User: Which surface of thymidylate kinase from Pseudomonadota does my 63-residue minibinder cover?

Target: MERSPHPGHFLVLEGIEGSGKTTQIERLDTALRAAGHPVRNTREPGGTALGERLRGLLLDPDLPGMCAESELLLMFAARAQHLHEVIRPALQAGDWVLSDRFTDASFAYQGAGRGLGSQRVAQLEDWLQGDLRPDLVILLDIEPETGLDRAVQRGRRDRIEREALDFFERARQAYRERAERAPGRYLVVDASADPDTVAERLLAGVRERLPLHALEG

Starting binder: SESKFMKKFRKKADELYEFYKKFVKAQNGDDDDDDDEIEDEPINYTTNYLIREMAAGGKFDDD

The two are predicted to dock like this:
Amino acid sequence: MERSPHPGHFLVLEGIEGSGKTTQIERLDTALRAAGHPVRNTREPGGTALGERLRGLLLDPDLPGMCAESELLLMFAARAQHLHEVIRPALQAGDWVLSDRFTDASFAYQGAGRGLGSQRVAQLEDWLQGDLRPDLVILLDIEPETGLDRAVQRGRRDRIEREALDFFERARQAYRERAERAPGRYLVVDASADPDTVAERLLAGVRERLPLHALEG
Amino acid sequence: SESKFMKKFRKKADELYEFYKKFVKAQNGDDDDDDDEIEDEPINYTTNYLIREMAAGGKFDDD
């Protein structure tokens, strides 16, 4: 058995909008650094010069007709460069990588939300990542926010909000199903509590799933 | 009461809908812009963009 005294880890935070990912990423980053670990904090899509330009295409309102397949392929193009330039080199150097989203988000948003199916996403995952998977995926689980009053009269706002809610319900369900199928690789945290309570539960779960010294100074 | 997230979402949705009404009008030629009817195409563009922006971690969270 090969033993490394303090190996780095690939950690990913996942969750739909409203789950508090930004806050929890900052809290976890701080705790890992306080425990003496070098941390590379990054995000998807983005994290590289190419990835940031691809993010610009995804966010360009002048391209409203982008189909689901193009969206998926752009996400994976950014991911491929991110793996090549940032993630694999940092892990090889012994850094901890903490990413705001990764391939689980494509299963949730493009696979389930856009209806492309999980098999298409899995083919891209296998091709571009090989055997590389996060050491732990932290799912900040929350019901989609709904200010939508279902008794409200029909209008453009009601239709937009209803379609967005339905999309995020499909995305959340896909996240939960993936966590249920591989519970050893996922830490599911109820993100509806206050941020300090969520952080306590998140940190306790990381300590339990990773080497004990991961969050001890 | 309405959350901060829903206030931002609704403001952005209204702005994008007005943007996509003009976008569609420009593609289809000059129609009078005082149409009270709800059009599917600007709604679909608005919904598609908002979802893509949130999936991509865009400006919705930055401001």

Reply: It covers the target's Leu58 to Met66 stretch, Arg101, Tyr109, Arg114 and the helical region from Arg156 to Phe168, mostly through its second helix. All structures and binding effects here are computed predictions, not measurements. Each round mutates the template, the best binder so far.

User: Would ordering p.Phe19Lys, p.Thr47Val and p.Ile51Gln give me a better binder?

Reply: Yes, a better predicted binder, and the new template. Lys19 adds a salt bridge to target Asp62, Val47 reaches target Ile160, and Gln51 hydrogen-bonds to target Arg114 and the Glu163 backbone, whereas isoleucine only packed. Any of these may contribute.

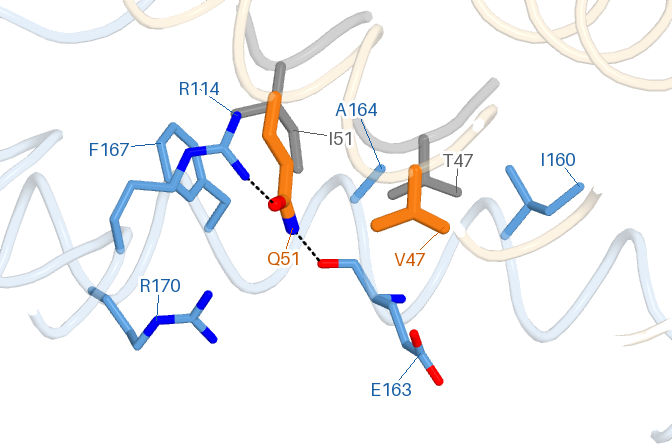
Mutations p.Ile51Gln and p.Thr47Val, with old side chains gray, new ones orange, and target residues including Arg114, Ile160 and Glu163 blue. Each close-up shows one of several predicted models, with close polar atoms joined by dashes; the text follows the consensus of the predictions, so the two can differ.

User: Would p.Leu16Phe, p.Tyr20Phe, p.Tyr45Glu and p.Lys59Gln be a step backward?

Reply: Yes, predicted binding worsens. Phe20 lacks the hydroxyl that bonded to target Pro61's backbone, and Glu45 replaces a ring with a charge against target Pro64, which may prefer a nonpolar neighbor.

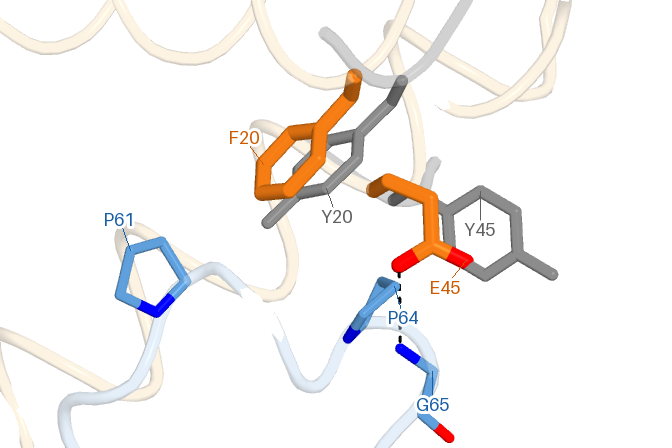
Mutations p.Tyr45Glu and p.Tyr20Phe beside target Pro61, Pro64 and Gly65.

User: Up, down or flat: binding after p.Lys12Glu, p.Glu15Lys, p.Glu53Asp and p.Met54Phe?

Reply: Up, as modelled, so this becomes the template. Phe54 keeps methionine's contacts with target Phe167 and Phe168, plausibly suiting those rings better. Asp53 still touches target Leu59, while binder positions 12 and 15 make no lasting contact.

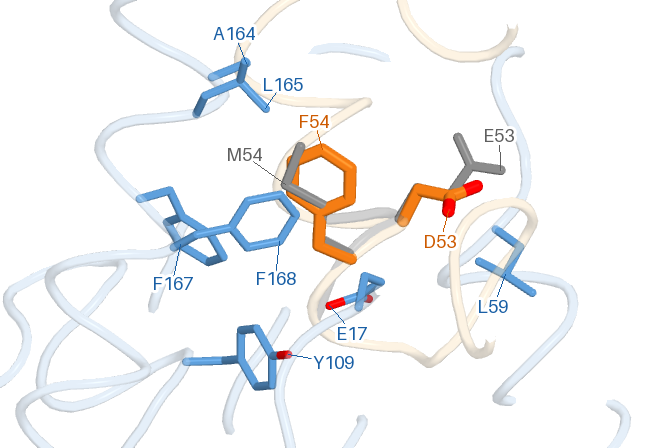
Mutations p.Met54Phe and p.Glu53Asp with target Leu59, Phe167 and Phe168.

User: Quick check on p.Phe9Tyr, p.Arg10Glu, p.Tyr45Trp and p.Val47Asn: gain, loss or wash?

Reply: A large predicted loss, with no reliable placement of the binder. Glu10 may repel target Glu161, formerly Arg10's salt-bridge partner, and Asn47 brings polarity where valine met target Ile160.

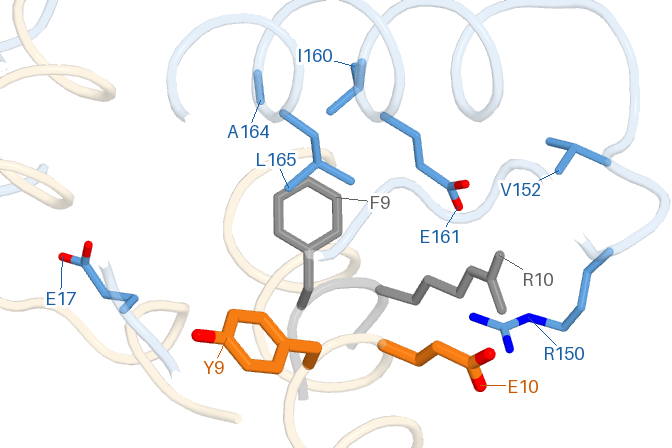
Mutations p.Phe9Tyr and p.Arg10Glu, overlaid on the template's pose, near target Ile160 and Glu161.

User: Which binds more tightly, the template or a variant with p.Leu16Tyr, p.Asn48Glu, p.Arg52Glu and p.Asp61His?

Reply: The template, by a wide predicted margin; the variant's position is uncertain. Binder Arg52 donates hydrogen bonds to the backbones of target Leu58, Asp60 and Leu63. Glutamate cannot, which probably contributes.

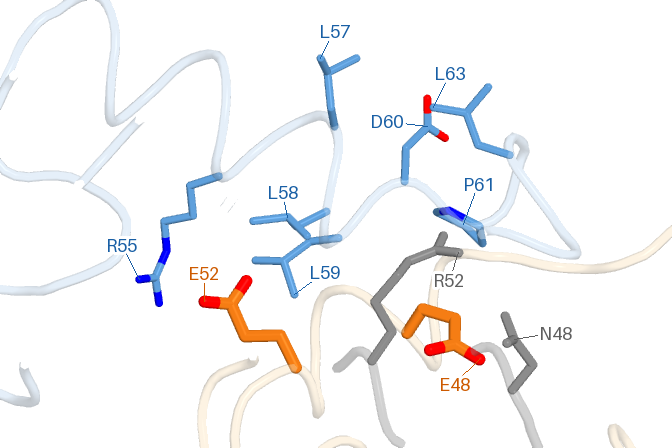
Mutations p.Arg52Glu and p.Asn48Glu, overlaid on the template's pose, near target Leu58, Asp60 and Leu63.

User: Do p.Glu2Trp, p.Gln51Trp, p.Ala55Tyr and p.Asp61Ile improve affinity?

Reply: No, predicted affinity drops. Trp2 and Tyr55 add contacts, the latter with target Glu71 and Met75, but Trp51 loses glutamine's hydrogen bonds and Ile61 loses salt bridges to target Lys21 and Arg101. Extra bulk apparently fails to compensate.

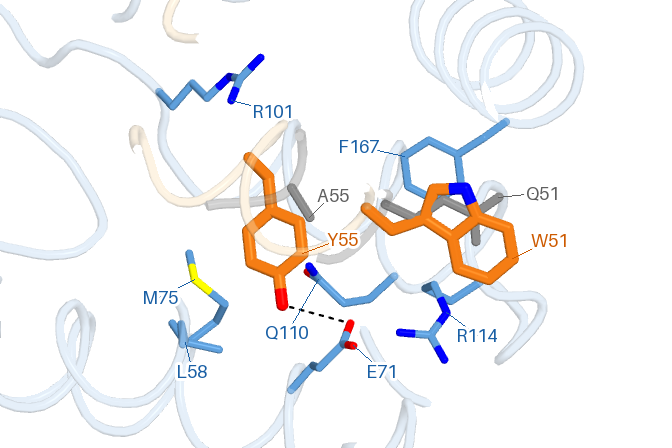
Mutations p.Ala55Tyr and p.Gln51Trp with target Glu71, Met75 and Arg114.

User: Would ordering p.Tyr20Thr, p.Phe23Tyr, p.Tyr45Leu and p.Gln51Phe get me a better binder?

Reply: No, a predicted equivalent, so the template stays. Leu45 and Tyr23 still cover target Pro64, and Phe51 lies against target Arg114 and Phe167. The hydrogen bonds from binder Tyr20 and Gln51 disappear, so neither seems indispensable.

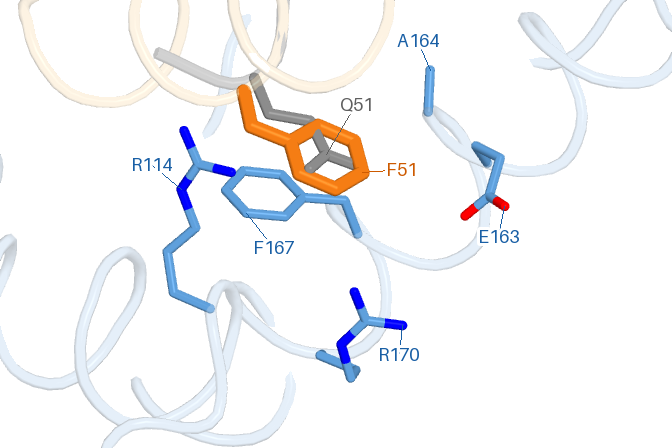
Mutation p.Gln51Phe among target Arg114, Glu163 and Phe167.

User: Would p.Thr46Leu, p.Leu50Asn, p.Arg52Thr and p.Asp63Trp set the binder back?

Reply: Yes, computed binding worsens sharply, leaving no trustworthy pose. Thr52 is probably too short for arginine's backbone bonds, and Asn50 replaces a nonpolar contact with target Ala164.

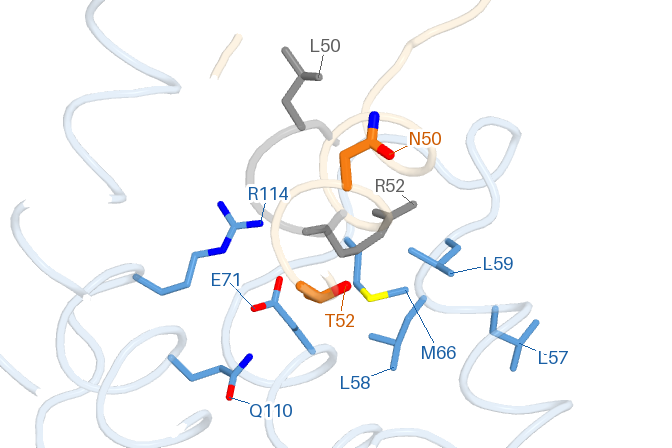
Mutations p.Arg52Thr and p.Leu50Asn, overlaid on the template's pose, near target Leu58, Met66 and Glu71.

User: Up, down or flat after p.Phe5Pro, p.Ile43Arg, p.Leu50Phe and p.Arg52Glu?

Reply: Far down in the prediction, with no dependable pose. Besides the loss of binder Arg52, Pro5 may disturb the first helix, and Arg43 may repel target Arg156 and Arg159, where isoleucine rested.

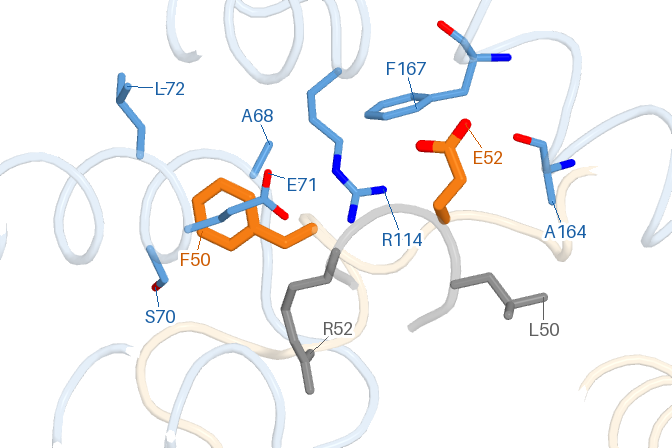
Mutations p.Arg52Glu and p.Leu50Phe, overlaid on the template's pose, near target Glu71, Arg114 and Phe167.

User: Gain, loss or wash for p.Asp14Trp, p.Glu39Asp, p.Asp40Val and p.Asp62Gln?

Reply: A predicted wash, leaving the template unchanged. Binder positions 14 and 40 give up salt bridges to target Arg156, Arg157 and Arg159, and position 62 loses hydrogen bonds to target Lys21 and Thr22. These links appear dispensable, perhaps because water competes for them.

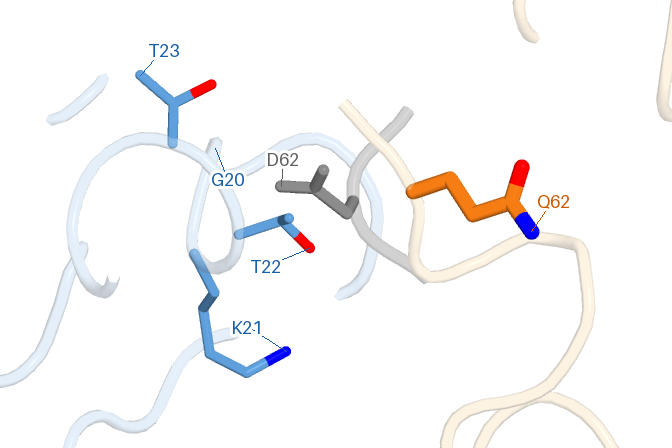
Mutation p.Asp62Gln beside target Lys21 and Thr22.

User: Compare the p.Glu2Met, p.Asn44Asp, p.Gln51Ile and p.Phe54Trp variant with the template: which binds more tightly?

Reply: The template is expected to. Ile51 cannot keep glutamine's hydrogen bonds, and Trp54 loses contact with target Phe167. Asp44 pairs with target Arg159 but also approaches target Glu163, possibly offsetting that attraction.

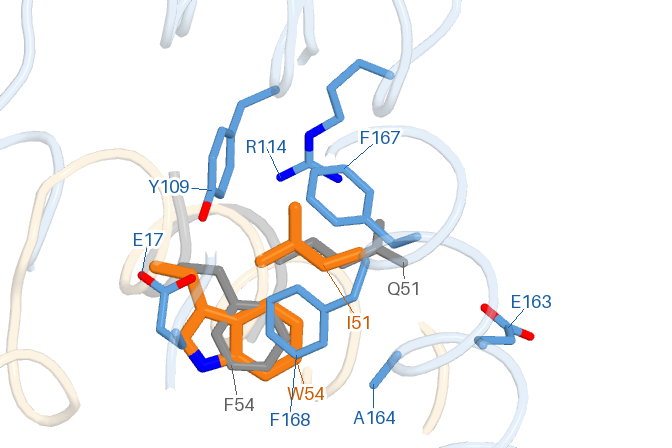
Mutations p.Phe54Trp and p.Gln51Ile with target Arg114, Phe167 and Phe168.

User: Does affinity improve with p.Ile43Leu, p.Gln51Met, p.Arg52Tyr and p.Asp61Glu?

Reply: No, modelled affinity drops. Tyr52 bonds to target Met66's backbone but abandons arginine's backbone partners, a likely cost. Met51 loses hydrogen bonds, Glu61 loses the bridge to target Arg101, and Leu43 packs much as before.

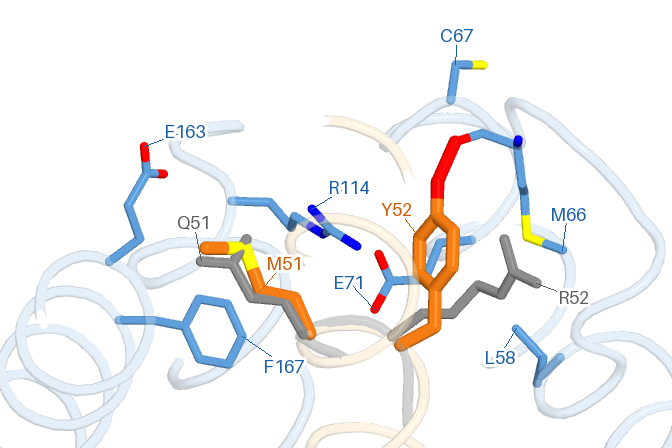
Mutations p.Arg52Tyr and p.Gln51Met with target Met66, Glu71 and Arg114.

User: Would ordering p.Phe9Gly, p.Phe23Met, p.Arg52Ile and p.Asp62Asn give me something better?

Reply: No, a far worse predicted binder that cannot be placed reliably. Ile52 has no side-chain donor for the target backbone, while Gly9 removes a ring from target Glu161 and Ala164 and may loosen its own helix.

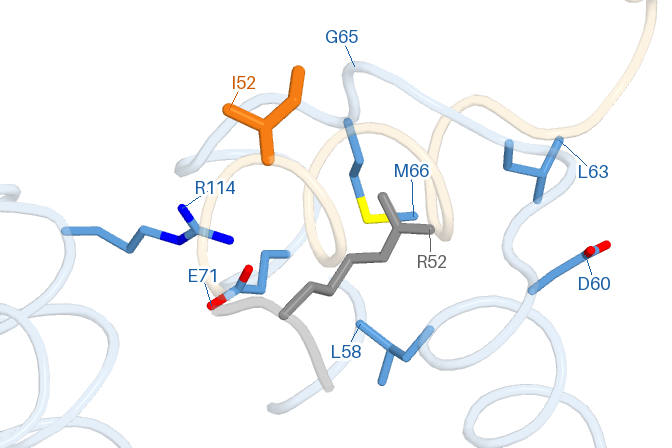
Mutation p.Arg52Ile, overlaid on the template's pose, near target Leu58, Asp60 and Leu63.

User: Are p.Phe23Leu, p.Asp30Gly and p.Glu41Arg a step backward?

Reply: No, predicted binding stands still, and the template stays. Leu23 only grazes target Pro64, suggesting that phenylalanine's packing there matters little. Binder positions 30 and 41 have no persistent target partner before or after.

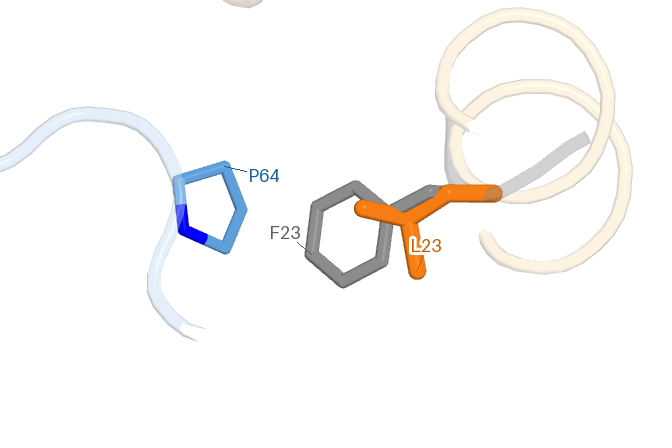
Mutation p.Phe23Leu beside target Pro64.

User: Up, down or flat with p.Glu18Asp, p.Lys25Ile, p.Asp35Glu and p.Pro42Ala?

Reply: Up, by prediction, making this the template. None of these positions steadily touches the target, so direct contacts don't explain it. Replacing proline may stabilize the second helix. Elsewhere, binder Met6 and Phe9 shift from target Leu165 to Leu148.

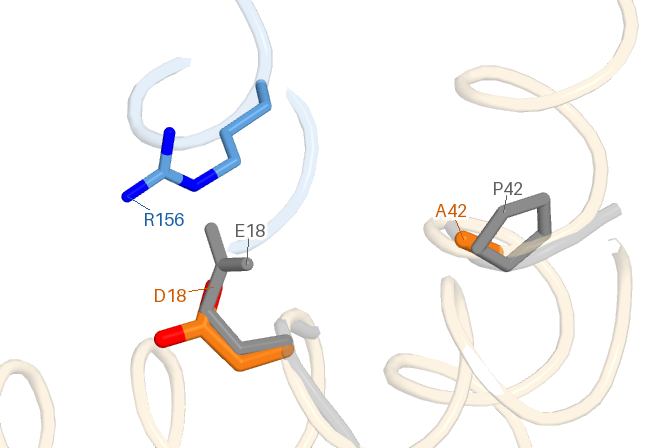
Mutations p.Glu18Asp and p.Pro42Ala with target Arg156.

User: Quick check on p.Asp14Ala, p.Ala55Met and p.Gly58Ala: gain, loss or wash?

Reply: A predicted loss. Met55 extends to target Glu71 and Met75, as tyrosine did, and may crowd that site. Ala58 only brushes target Arg55 but could restrict the binder's loop. Ala14 loses salt bridges that earlier seemed dispensable.

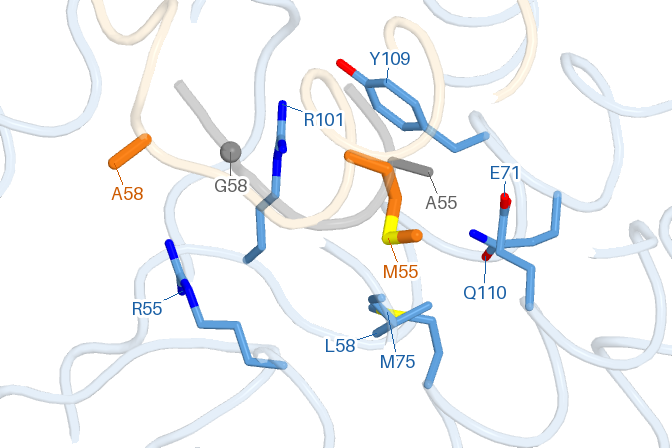
Mutations p.Ala55Met and p.Gly58Ala with target Arg55, Glu71 and Met75.

User: Which design comes out best overall?

Reply: The one carrying the mutations from rounds one, three and fifteen, predicted to bind far better than the start, with a confidently modelled interface: SESKFMKKFRKEADKLYDKYKKFVIAQNGDDDDDEDEIEDEAINYTVNYLQRDFAAGGKFDDD

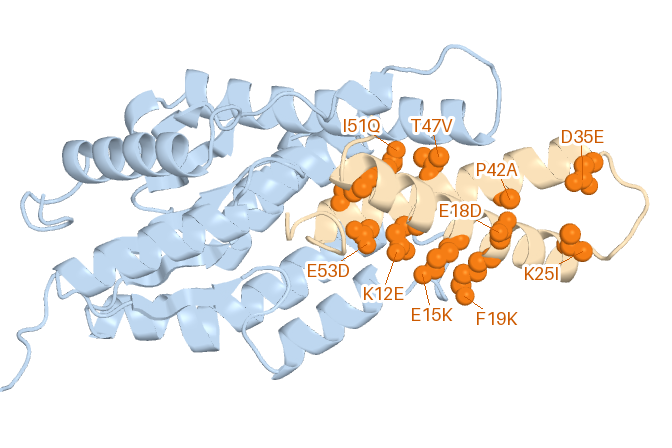
The whole final complex, with the target pale blue, the binder pale orange and side chains differing from the start as orange spheres.

User: What does this target want from a binder?

Reply: The predictions most consistently favor arginine at binder position 52, donating hydrogen bonds to the backbones of target Leu58, Asp60 and Leu63. Every variant replacing it fares worse, although mutations always come in groups, so individual roles remain inferences.

Along the same helix, they favor Phe54 against target Phe167 and Phe168, Val47 against target Ile160, and tyrosine or leucine at 45 over target Pro64. Binder position 51 suits glutamine beside target Arg114, with phenylalanine apparently tolerated. The favored design also has Ala42 in place of proline, Phe9 and Arg10 meeting target Glu161, and Asp61 pairing with target Lys21 and Arg101.

The predictions argue against bulk at binder position 55, tryptophan at 54, and charges likely to repel the target at 10 or 43. Added contacts alone do not reliably improve modelled binding.